# Mutations in an antibody Fv designed against a bacterial toxin

The target was the toxin component of a toxin-antitoxin system from Gammaproteobacteria.

Target sequence (residues cited without a prefix): MPTVMFPYKTLLFEWDTDKYEKVREKHGIAFEEACSVFFDIYEITYADSRFDEMRYVTIGMSDLARLLVIAWTQRNENIRLITAMKAEKSHEQRYRR

Starting Fv (heavy chain H: and light chain L:, each numbered sequentially): VH: QVQLVQSGAEVKKPGASVKVSCKASGYTFTSYDIHWVRQAPGQGLEWVGWIYPGEGGTFYAQKFRGRVTMTRDTSISTAYMELSRLRSDDTAVYYCAREDFIRDVKTLDYWGRGTLVTVSS VL: QAVLTQPPSVSGAPGQRVTISCTGSSSNIGAGQPVHWYQQLPGTAPKLLIYGNNNRRSGVPDRFSGSKSGTSASLAITGLQAEDEADYYCQSKNLPTMSLVFGGGTQLTVL

Backbone model:
Amino acid sequence: MPTVMFPYKTLLFEWDTDKYEKVREKHGIAFEEACSVFFDIYEITYADSRFDEMRYVTIGMSDLARLLVIAWTQRNENIRLITAMKAEKSHEQRYRR
Amino acid sequence: QVQLVQSGAEVKKPGASVKVSCKASGYTFTSYDIHWVRQAPGQGLEWVGWIYPGEGGTFYAQKFRGRVTMTRDTSISTAYMELSRLRSDDTAVYYCAREDFIRDVKTLDYWGRGTLVTVSS
Amino acid sequence: QAVLTQPPSVSGAPGQRVTISCTGSSSNIGAGQPVHWYQQLPGTAPKLLIYGNNNRRSGVPDRFSGSKSGTSASLAITGLQAEDEADYYCQSKNLPTMSLVFGGGTQLTVL
Repeated sequence: MPTVMFPYKTLLFEWDTDKYEKVREKHGIAFEEACSVFFDIYEITYADSRFDEMRYVTIGMSDLARLLVIAWTQRNENIRLITAMKAEKSHEQRYRR
Repeated sequence: QVQLVQSGAEVKKPGASVKVSCKASGYTFTSYDIHWVRQAPGQGLEWVGWIYPGEGGTFYAQKFRGRVTMTRDTSISTAYMELSRLRSDDTAVYYCAREDFIRDVKTLDYWGRGTLVTVSS
Repeated sequence: QAVLTQPPSVSGAPGQRVTISCTGSSSNIGAGQPVHWYQQLPGTAPKLLIYGNNNRRSGVPDRFSGSKSGTSASLAITGLQAEDEADYYCQSKNLPTMSLVFGGGTQLTVL
């Protein structure tokens, strides 16, 4: 299925269109908003080793002033977004520790 | 008060692994990220990655992915960095450093004295 | 090649002002990522000097100052003293990799 390439500020993001539509329906988060999280200087990014493919999780504040949790992987020099959702209590505590 | 005490120097052959320890005291070990930074002789600082001792989450610089593993033992307030498949250009002093917020800015505020790892045939 | 570029060396006489540059890109310093500075005296671990572009760590003399503009940062040392002879590193975060990056380091010699 087609990959969208999305420049945002100084970075290049990408995502699968079908996956994005499912995430948008389930979580109500636009991936365009999720891109802004990567510019939060207080963000926390860690590896998620639960999957065969290397994935990362980023917790941070979006440009709509919402705390989001973004799952992503690296493709060459691009950030490939996998999913995005609003932070839950445990994510908030980790972000503000 | 805050101290990071590192294990002693290591001499290894190419292809081996090394595990460096970093024992923390003077603060709550599980609440602050521990970063690892190395410095080859006569060279600059190079970031390796970090571990969060509270949950054990890690993040490694791309250069070291697949060769580095960071762990911790919360019962003795000690972080570890293991580097495998060593080669001569891994010869460096390996530092651990604590990340803290100072006026809401994340920075590496306390450093260990470093552990020299020498890789030679 | 280093993501953050520093001059390999700078020098000055006692009492003079020197500056050390740290040149990044739109994907790190230019994306609003803060710059920190570390001093490394010979044979010792690095020590945090300046954090968040321009804040001195407690105990650092006010003759040390930091600034950031565009894609670059600068460390200034006024009233240069012999004890300032050390290596200096800038550090920021590189957003394409979400990784910490250090400059290549600058050796300061006091003549």

All structures and binding effects were computed rather than measured, and may be mistaken.

## Round 1: L:L95G

With L:L95G, predicted target engagement was greatly reduced relative to the starting design, which remained the incumbent. L:Leu95, in CDR-L3, had rested against Leu11 and Phe39, whereas the glycine variant could not be placed reliably on the target. Glycine probably left this hydrophobic patch uncovered and may also have loosened the loop.

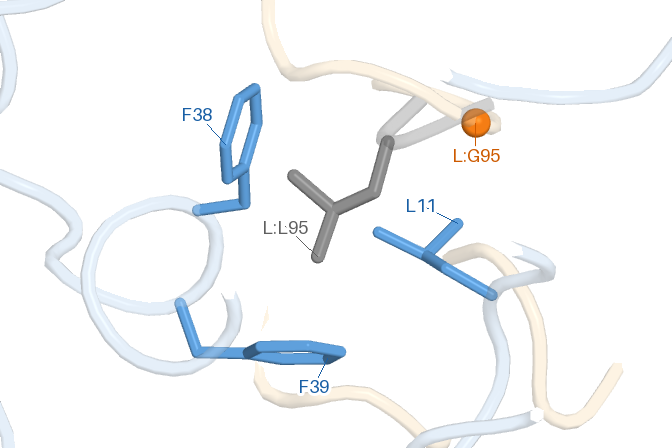
L:L95G beside Leu11, Phe38 and Phe39, with the old side chain in gray, the new residue in orange and target residues in blue. Each close-up shows one of several predicted models, with close polar atoms joined by dashes; only those that persist from model to model count as bonds in the text.

## Round 2: H:Y52S

Under H:Y52S, predicted affinity hardly moved, and the mutation was not retained. In CDR-H2, the ring of H:Tyr52 had lain against Arg94 and Arg97, while serine formed a hydrogen bond to Arg97. The polar contact may have compensated for the lost packing.

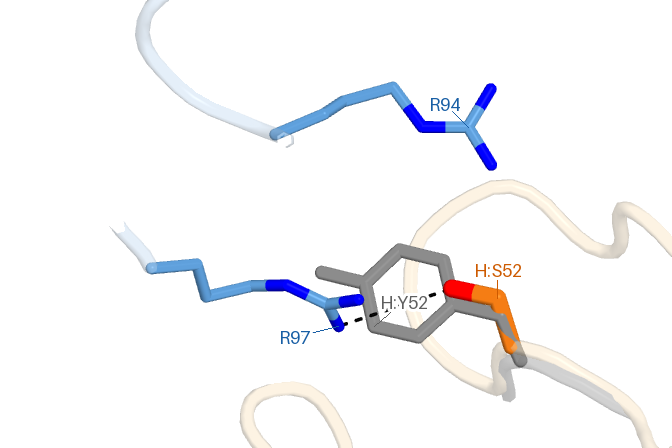
H:Y52S with target residues Arg94 and Arg97.

## Round 3: H:S31D/L:P96R

The binder with H:S31D/L:P96R was predicted to be comparable to the incumbent, which was kept. In CDR-H1, H:Asp31 only grazed Arg97, as serine had. In CDR-L3, L:Arg96 gave up the proline's packing against Leu11, preserved its backbone hydrogen bond to Gln74 and added a hydrogen bond to the Glu77 backbone. Framework residue H:Arg65 also gained packing against Tyr56. These gains and losses appeared to balance.

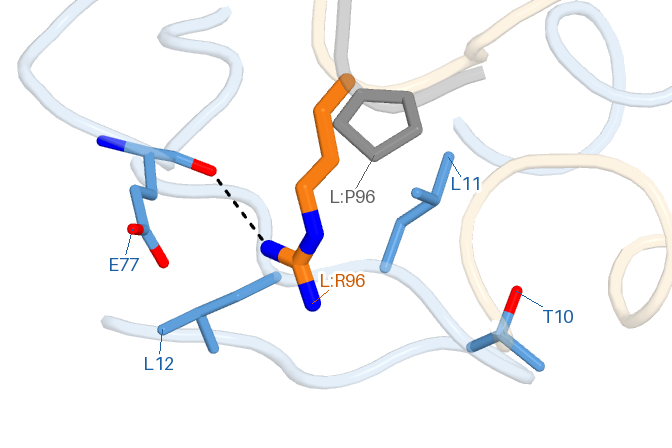
L:P96R with target residues Thr10, Leu11, Leu12 and Glu77.

## Round 4: H:D33A

In the model, H:D33A left the binder no better or worse at binding, and it was set aside. Alanine removed the salt bridge from this CDR-H1 position to Arg97, but H:Glu99 paired with that arginine instead. Having another carboxylate within reach plausibly made the aspartate dispensable.

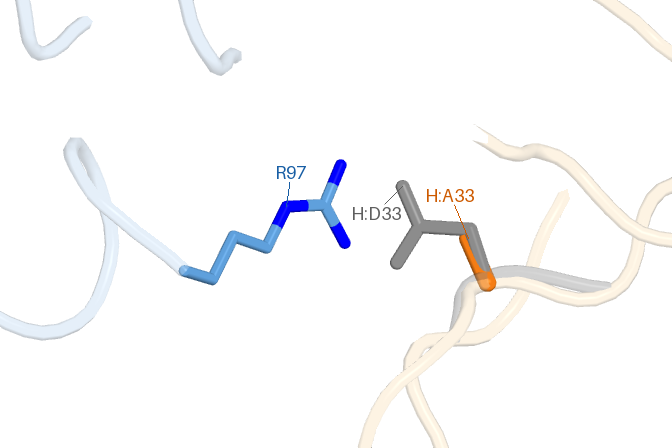
H:D33A with target residue Arg97.

## Round 5: H:Y52H/H:K106R/L:Q33N

When H:Y52H/H:K106R/L:Q33N was introduced, predicted binding stayed about level, and the incumbent stood. H:His52 merely brushed Arg94, where tyrosine had packed against both Arg94 and Arg97. In CDR-H3, H:Lys106 had lain against Tyr42 and hydrogen-bonded to the Glu43 backbone; arginine formed a salt bridge with Glu43 but approached the similarly charged Arg97. In CDR-L1, L:Asn33 remained peripheral, near Ile41.

Elsewhere, H:Glu99 replaced H:Asp33 as the partner of Arg97. Tyr42 lost packing from H:Phe101 and the backbone hydrogen bond from H:Asp104 but gained contact with H:Val105, and L:Pro96 reached Ile79. The interface was rearranged without evident net benefit.

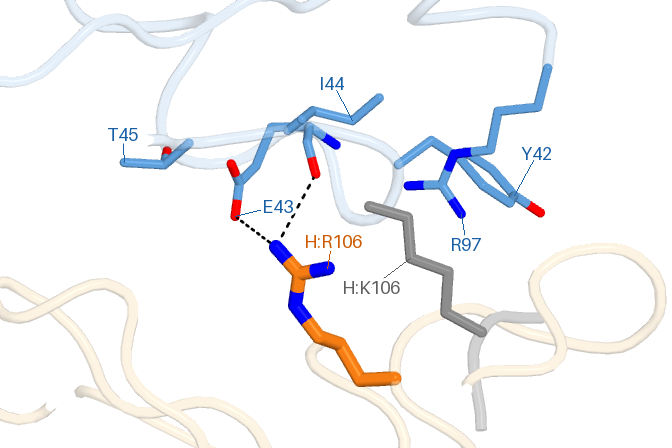
H:K106R with target residues Tyr42, Glu43, Ile44, Thr45 and Arg97.

## Round 6: H:F59R/H:D104S

The computed effect of H:F59R/H:D104S was a large reduction in target engagement, and the pair was discarded. H:Phe59, in CDR-H2, had packed against Thr45, Tyr46 and Tyr56. H:Asp104, in CDR-H3, had held Tyr42 through packing and a backbone hydrogen bond. The variant had no dependable bound structure. Placing a charge against a largely aromatic surface was a plausible cause, although neither mutation was tested alone.

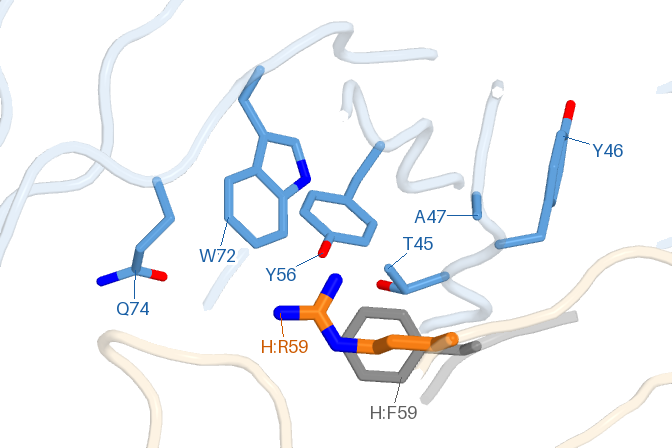
H:F59R with target residues including Thr45, Tyr46 and Tyr56.

## Round 7: L:M98V

Under L:M98V, predicted affinity moved downward, so methionine stayed. From CDR-L3, L:Met98 had reached Phe38, Glu43 and Trp72, of which valine retained only Trp72. H:Lys106 also lost its packing against Tyr42. The shorter, branched side chain probably underfilled this mostly hydrophobic site.

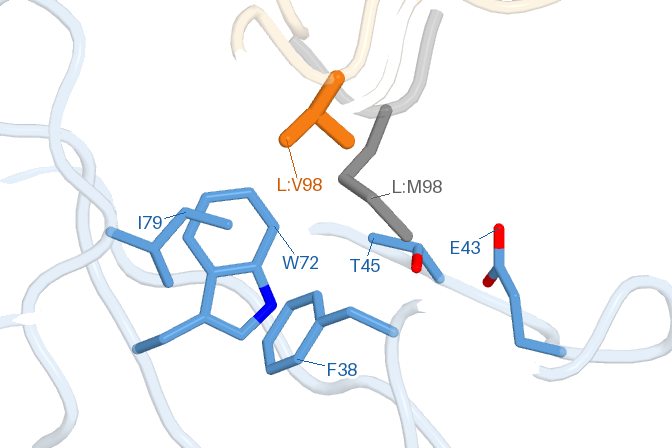
L:M98V with target residues Phe38, Glu43, Thr45, Trp72 and Ile79.

## Round 8: H:G57Q/L:P96R

The binder with H:G57Q/L:P96R was a stronger predicted hit and became the incumbent. In CDR-H2, H:Gly57 had made no persistent contact, whereas glutamine lay against Tyr46 and hydrogen-bonded to Arg94. L:Arg96 exchanged the proline's contacts with Leu11 and Gln74 for a salt bridge to Glu77, and L:Met98 gained packing against Thr45. Because L:P96R had brought no gain alongside H:S31D, the glutamine may have mattered more, but its effect was not isolated.

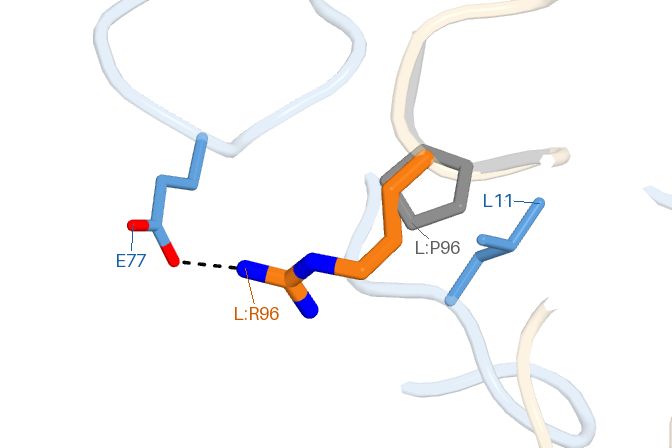
L:P96R with target residues Leu11 and Glu77.

## Round 9: H:S31R/L:R96G

As modelled, H:S31R/L:R96G left binding essentially unchanged, and neither mutation was adopted. H:Ser31 had formed a backbone hydrogen bond to Arg97, which H:Arg31 only skimmed. L:Gly96 lost the Glu77 salt bridge and made marginal contact with Leu11 and Gln74. This suggested that the salt bridge contributed little, as is common for ion pairs that compete with water.

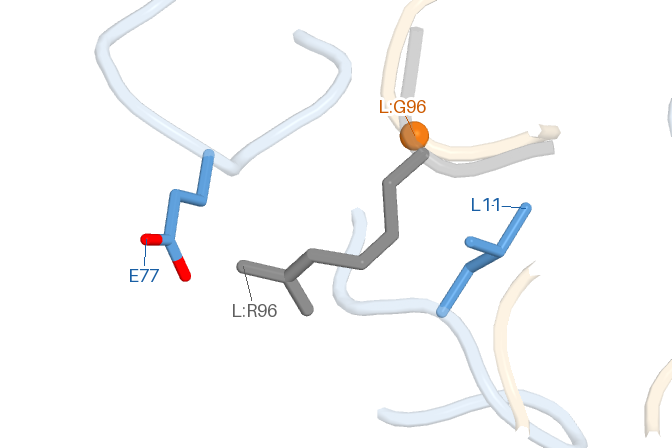
L:R96G with target residues Leu11 and Glu77.

## Round 10: H:S31I

When H:S31I was made, predicted binding held steady, and serine was kept. Isoleucine preserved the hydrogen bond to Arg97. That bond came from the binder's backbone, which may explain why the side chain mattered little.

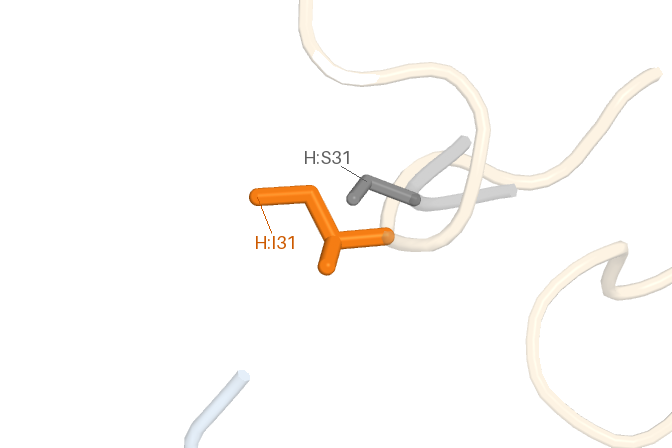
H:S31I, with no target residue near enough to be drawn.

## Round 11: H:Q57G/L:K93L

With H:Q57G/L:K93L, predicted target engagement fell far below that of the incumbent, which was retained. H:Gln57 had engaged Tyr46 and Arg94, and L:Lys93 in CDR-L3 had formed a salt bridge with Glu43. No trustworthy complex emerged for the variant. Earlier designs had accommodated H:Gly57, which cast suspicion on the loss of the lysine, although both mutations could have contributed.

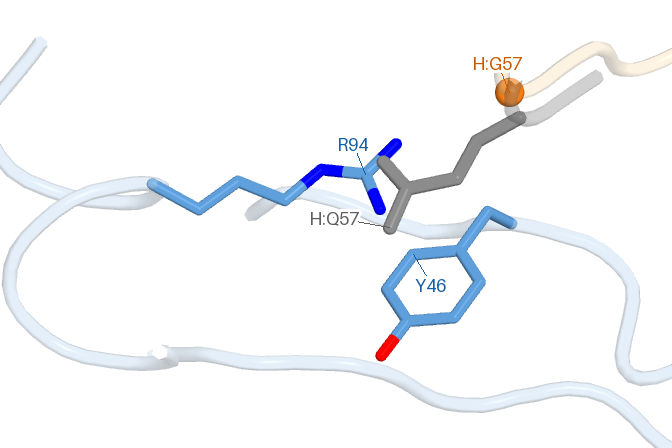
H:Q57G with target residues Tyr46 and Arg94.

## Round 12: H:T58I

Under H:T58I, predicted affinity moved upward, and the mutation was carried forward. Threonine and isoleucine at this CDR-H2 position made the same main-chain hydrogen bond with the Ala47 backbone, so the contacts did not explain the gain.

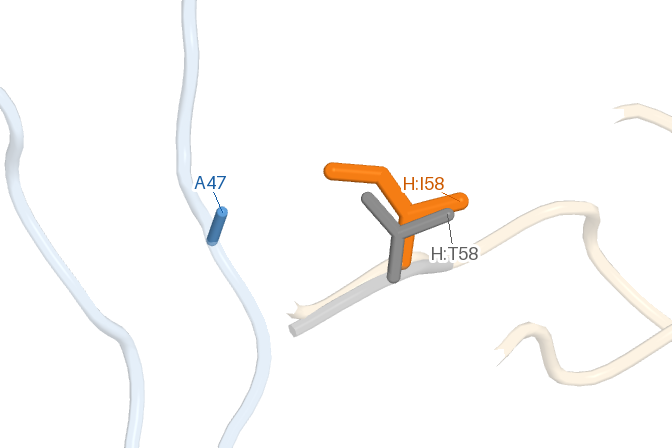
H:T58I with target residue Ala47.

## Round 13: H:S31D/H:Y32H/L:L100K

The binder with H:S31D/H:Y32H/L:L100K was computed to be stronger than the incumbent and replaced it. H:Ser31 had lightly touched Arg97, but the aspartate had no lasting target contact. Neither did H:His32 in CDR-H1, L:Lys100 in CDR-L3 or the residues they replaced. L:Pro34 gained packing against Ile41, while packing was lost between H:Asp104 and Tyr42 and between L:Met98 and Thr45. These shifts offered no clear explanation, and no single mutation could be credited.

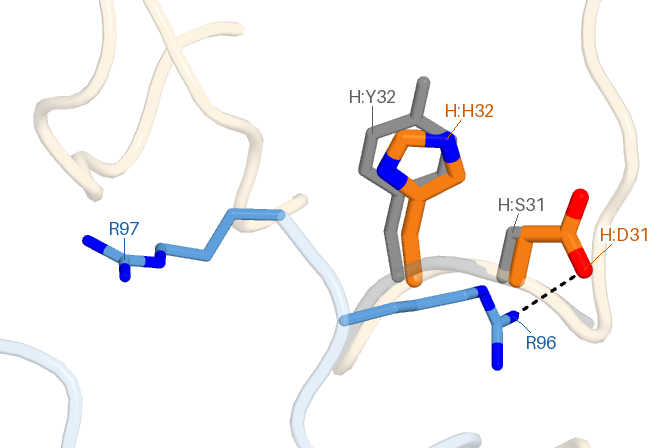
H:S31D/H:Y32H with target residues Arg96 and Arg97.

## Round 14: L:L95V/L:M98F

In the model, L:L95V/L:M98F left the binder better at binding, and both mutations were kept. L:Val95 retained Phe39 but no longer reached Leu11. L:Phe98 kept the methionine's contacts with Phe38 and Trp72, relinquished Glu43 and added Thr45 and Ile79. An aromatic ring plausibly filled this site more completely, consistent with the loss under L:M98V, although the two mutations were not separated.

Elsewhere, H:Asp31 gained a salt bridge with Arg97, and H:Lys106 hydrogen-bonded to the Arg97 backbone while nearing the positive charge of Arg94. H:Trp50 lost its packing against Thr45, and L:Ser26 its backbone hydrogen bond to Thr10.

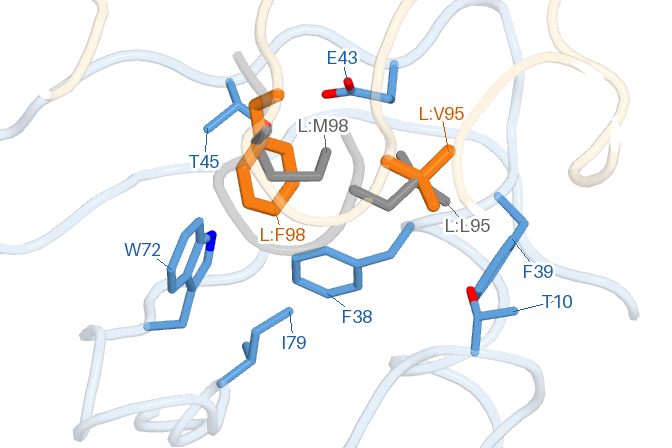
L:L95V/L:M98F with target residues including Phe38, Phe39, Thr45, Trp72 and Ile79.

## Round 15: L:K93G

When L:K93G was introduced, predicted binding went down, and lysine was retained. Glycine removed the Glu43 salt bridge and made no stable contact in its place. The H:Asp31 salt bridge to Arg97 and the packing of H:Phe59 against Tyr46 also disappeared, as did the close approach of H:Lys106 to Arg94. Together with round 11, this supported a role for a positive charge opposite Glu43.

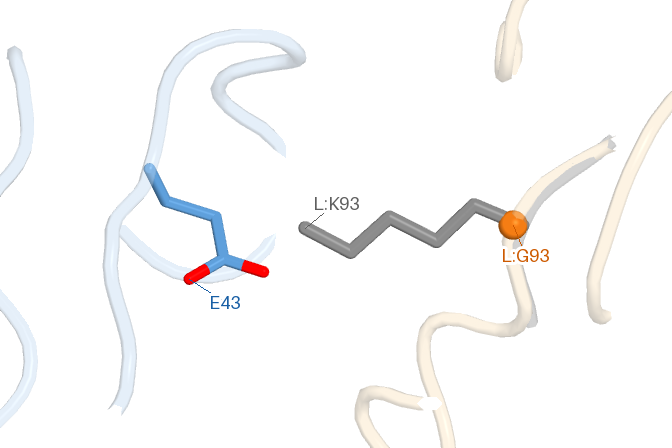
L:K93G with target residue Glu43.

## Final design and target preferences

The best design came from round 14 and was predicted to bind far better than the start, with a confidently modelled interface. It carried H:S31D/H:Y32H/H:G57Q/H:T58I and L:L95V/L:P96R/L:M98F/L:L100K.

Final sequence: VH: QVQLVQSGAEVKKPGASVKVSCKASGYTFTDHDIHWVRQAPGQGLEWVGWIYPGEGQIFYAQKFRGRVTMTRDTSISTAYMELSRLRSDDTAVYYCAREDFIRDVKTLDYWGRGTLVTVSS VL: QAVLTQPPSVSGAPGQRVTISCTGSSSNIGAGQPVHWYQQLPGTAPKLLIYGNNNRRSGVPDRFSGSKSGTSASLAITGLQAEDEADYYCQSKNVRTFSKVFGGGTQLTVL

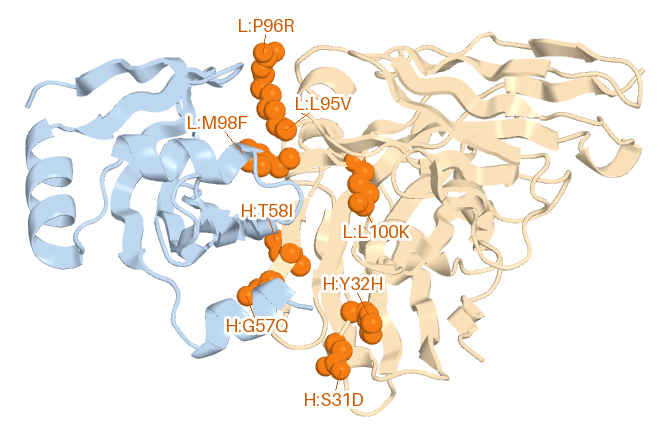
The final complex, with the target in pale blue, the binder in pale orange and side chains differing from the start as orange spheres.

The predictions favored a CDR-L3 with a hydrophobic side chain at L:95 against Phe39, a large nonpolar one at L:98 against Phe38 and Trp72, and lysine at L:93 opposite Glu43. In CDR-H2, the favored designs combined an aromatic H:Phe59 against Thr45, Tyr46 and Tyr56, a polar H:Gln57 spanning Tyr46 and Arg94, and H:Ile58 beside Ala47. Positions H:31, H:33 and H:52, facing the target's C-terminal arginines, tolerated the substitutions tried, as did L:96. The changes to avoid, according to the predictions, were glycine at L:95, a shortened side chain at L:98, loss of the charge at L:93 and the H:F59R/H:D104S combination.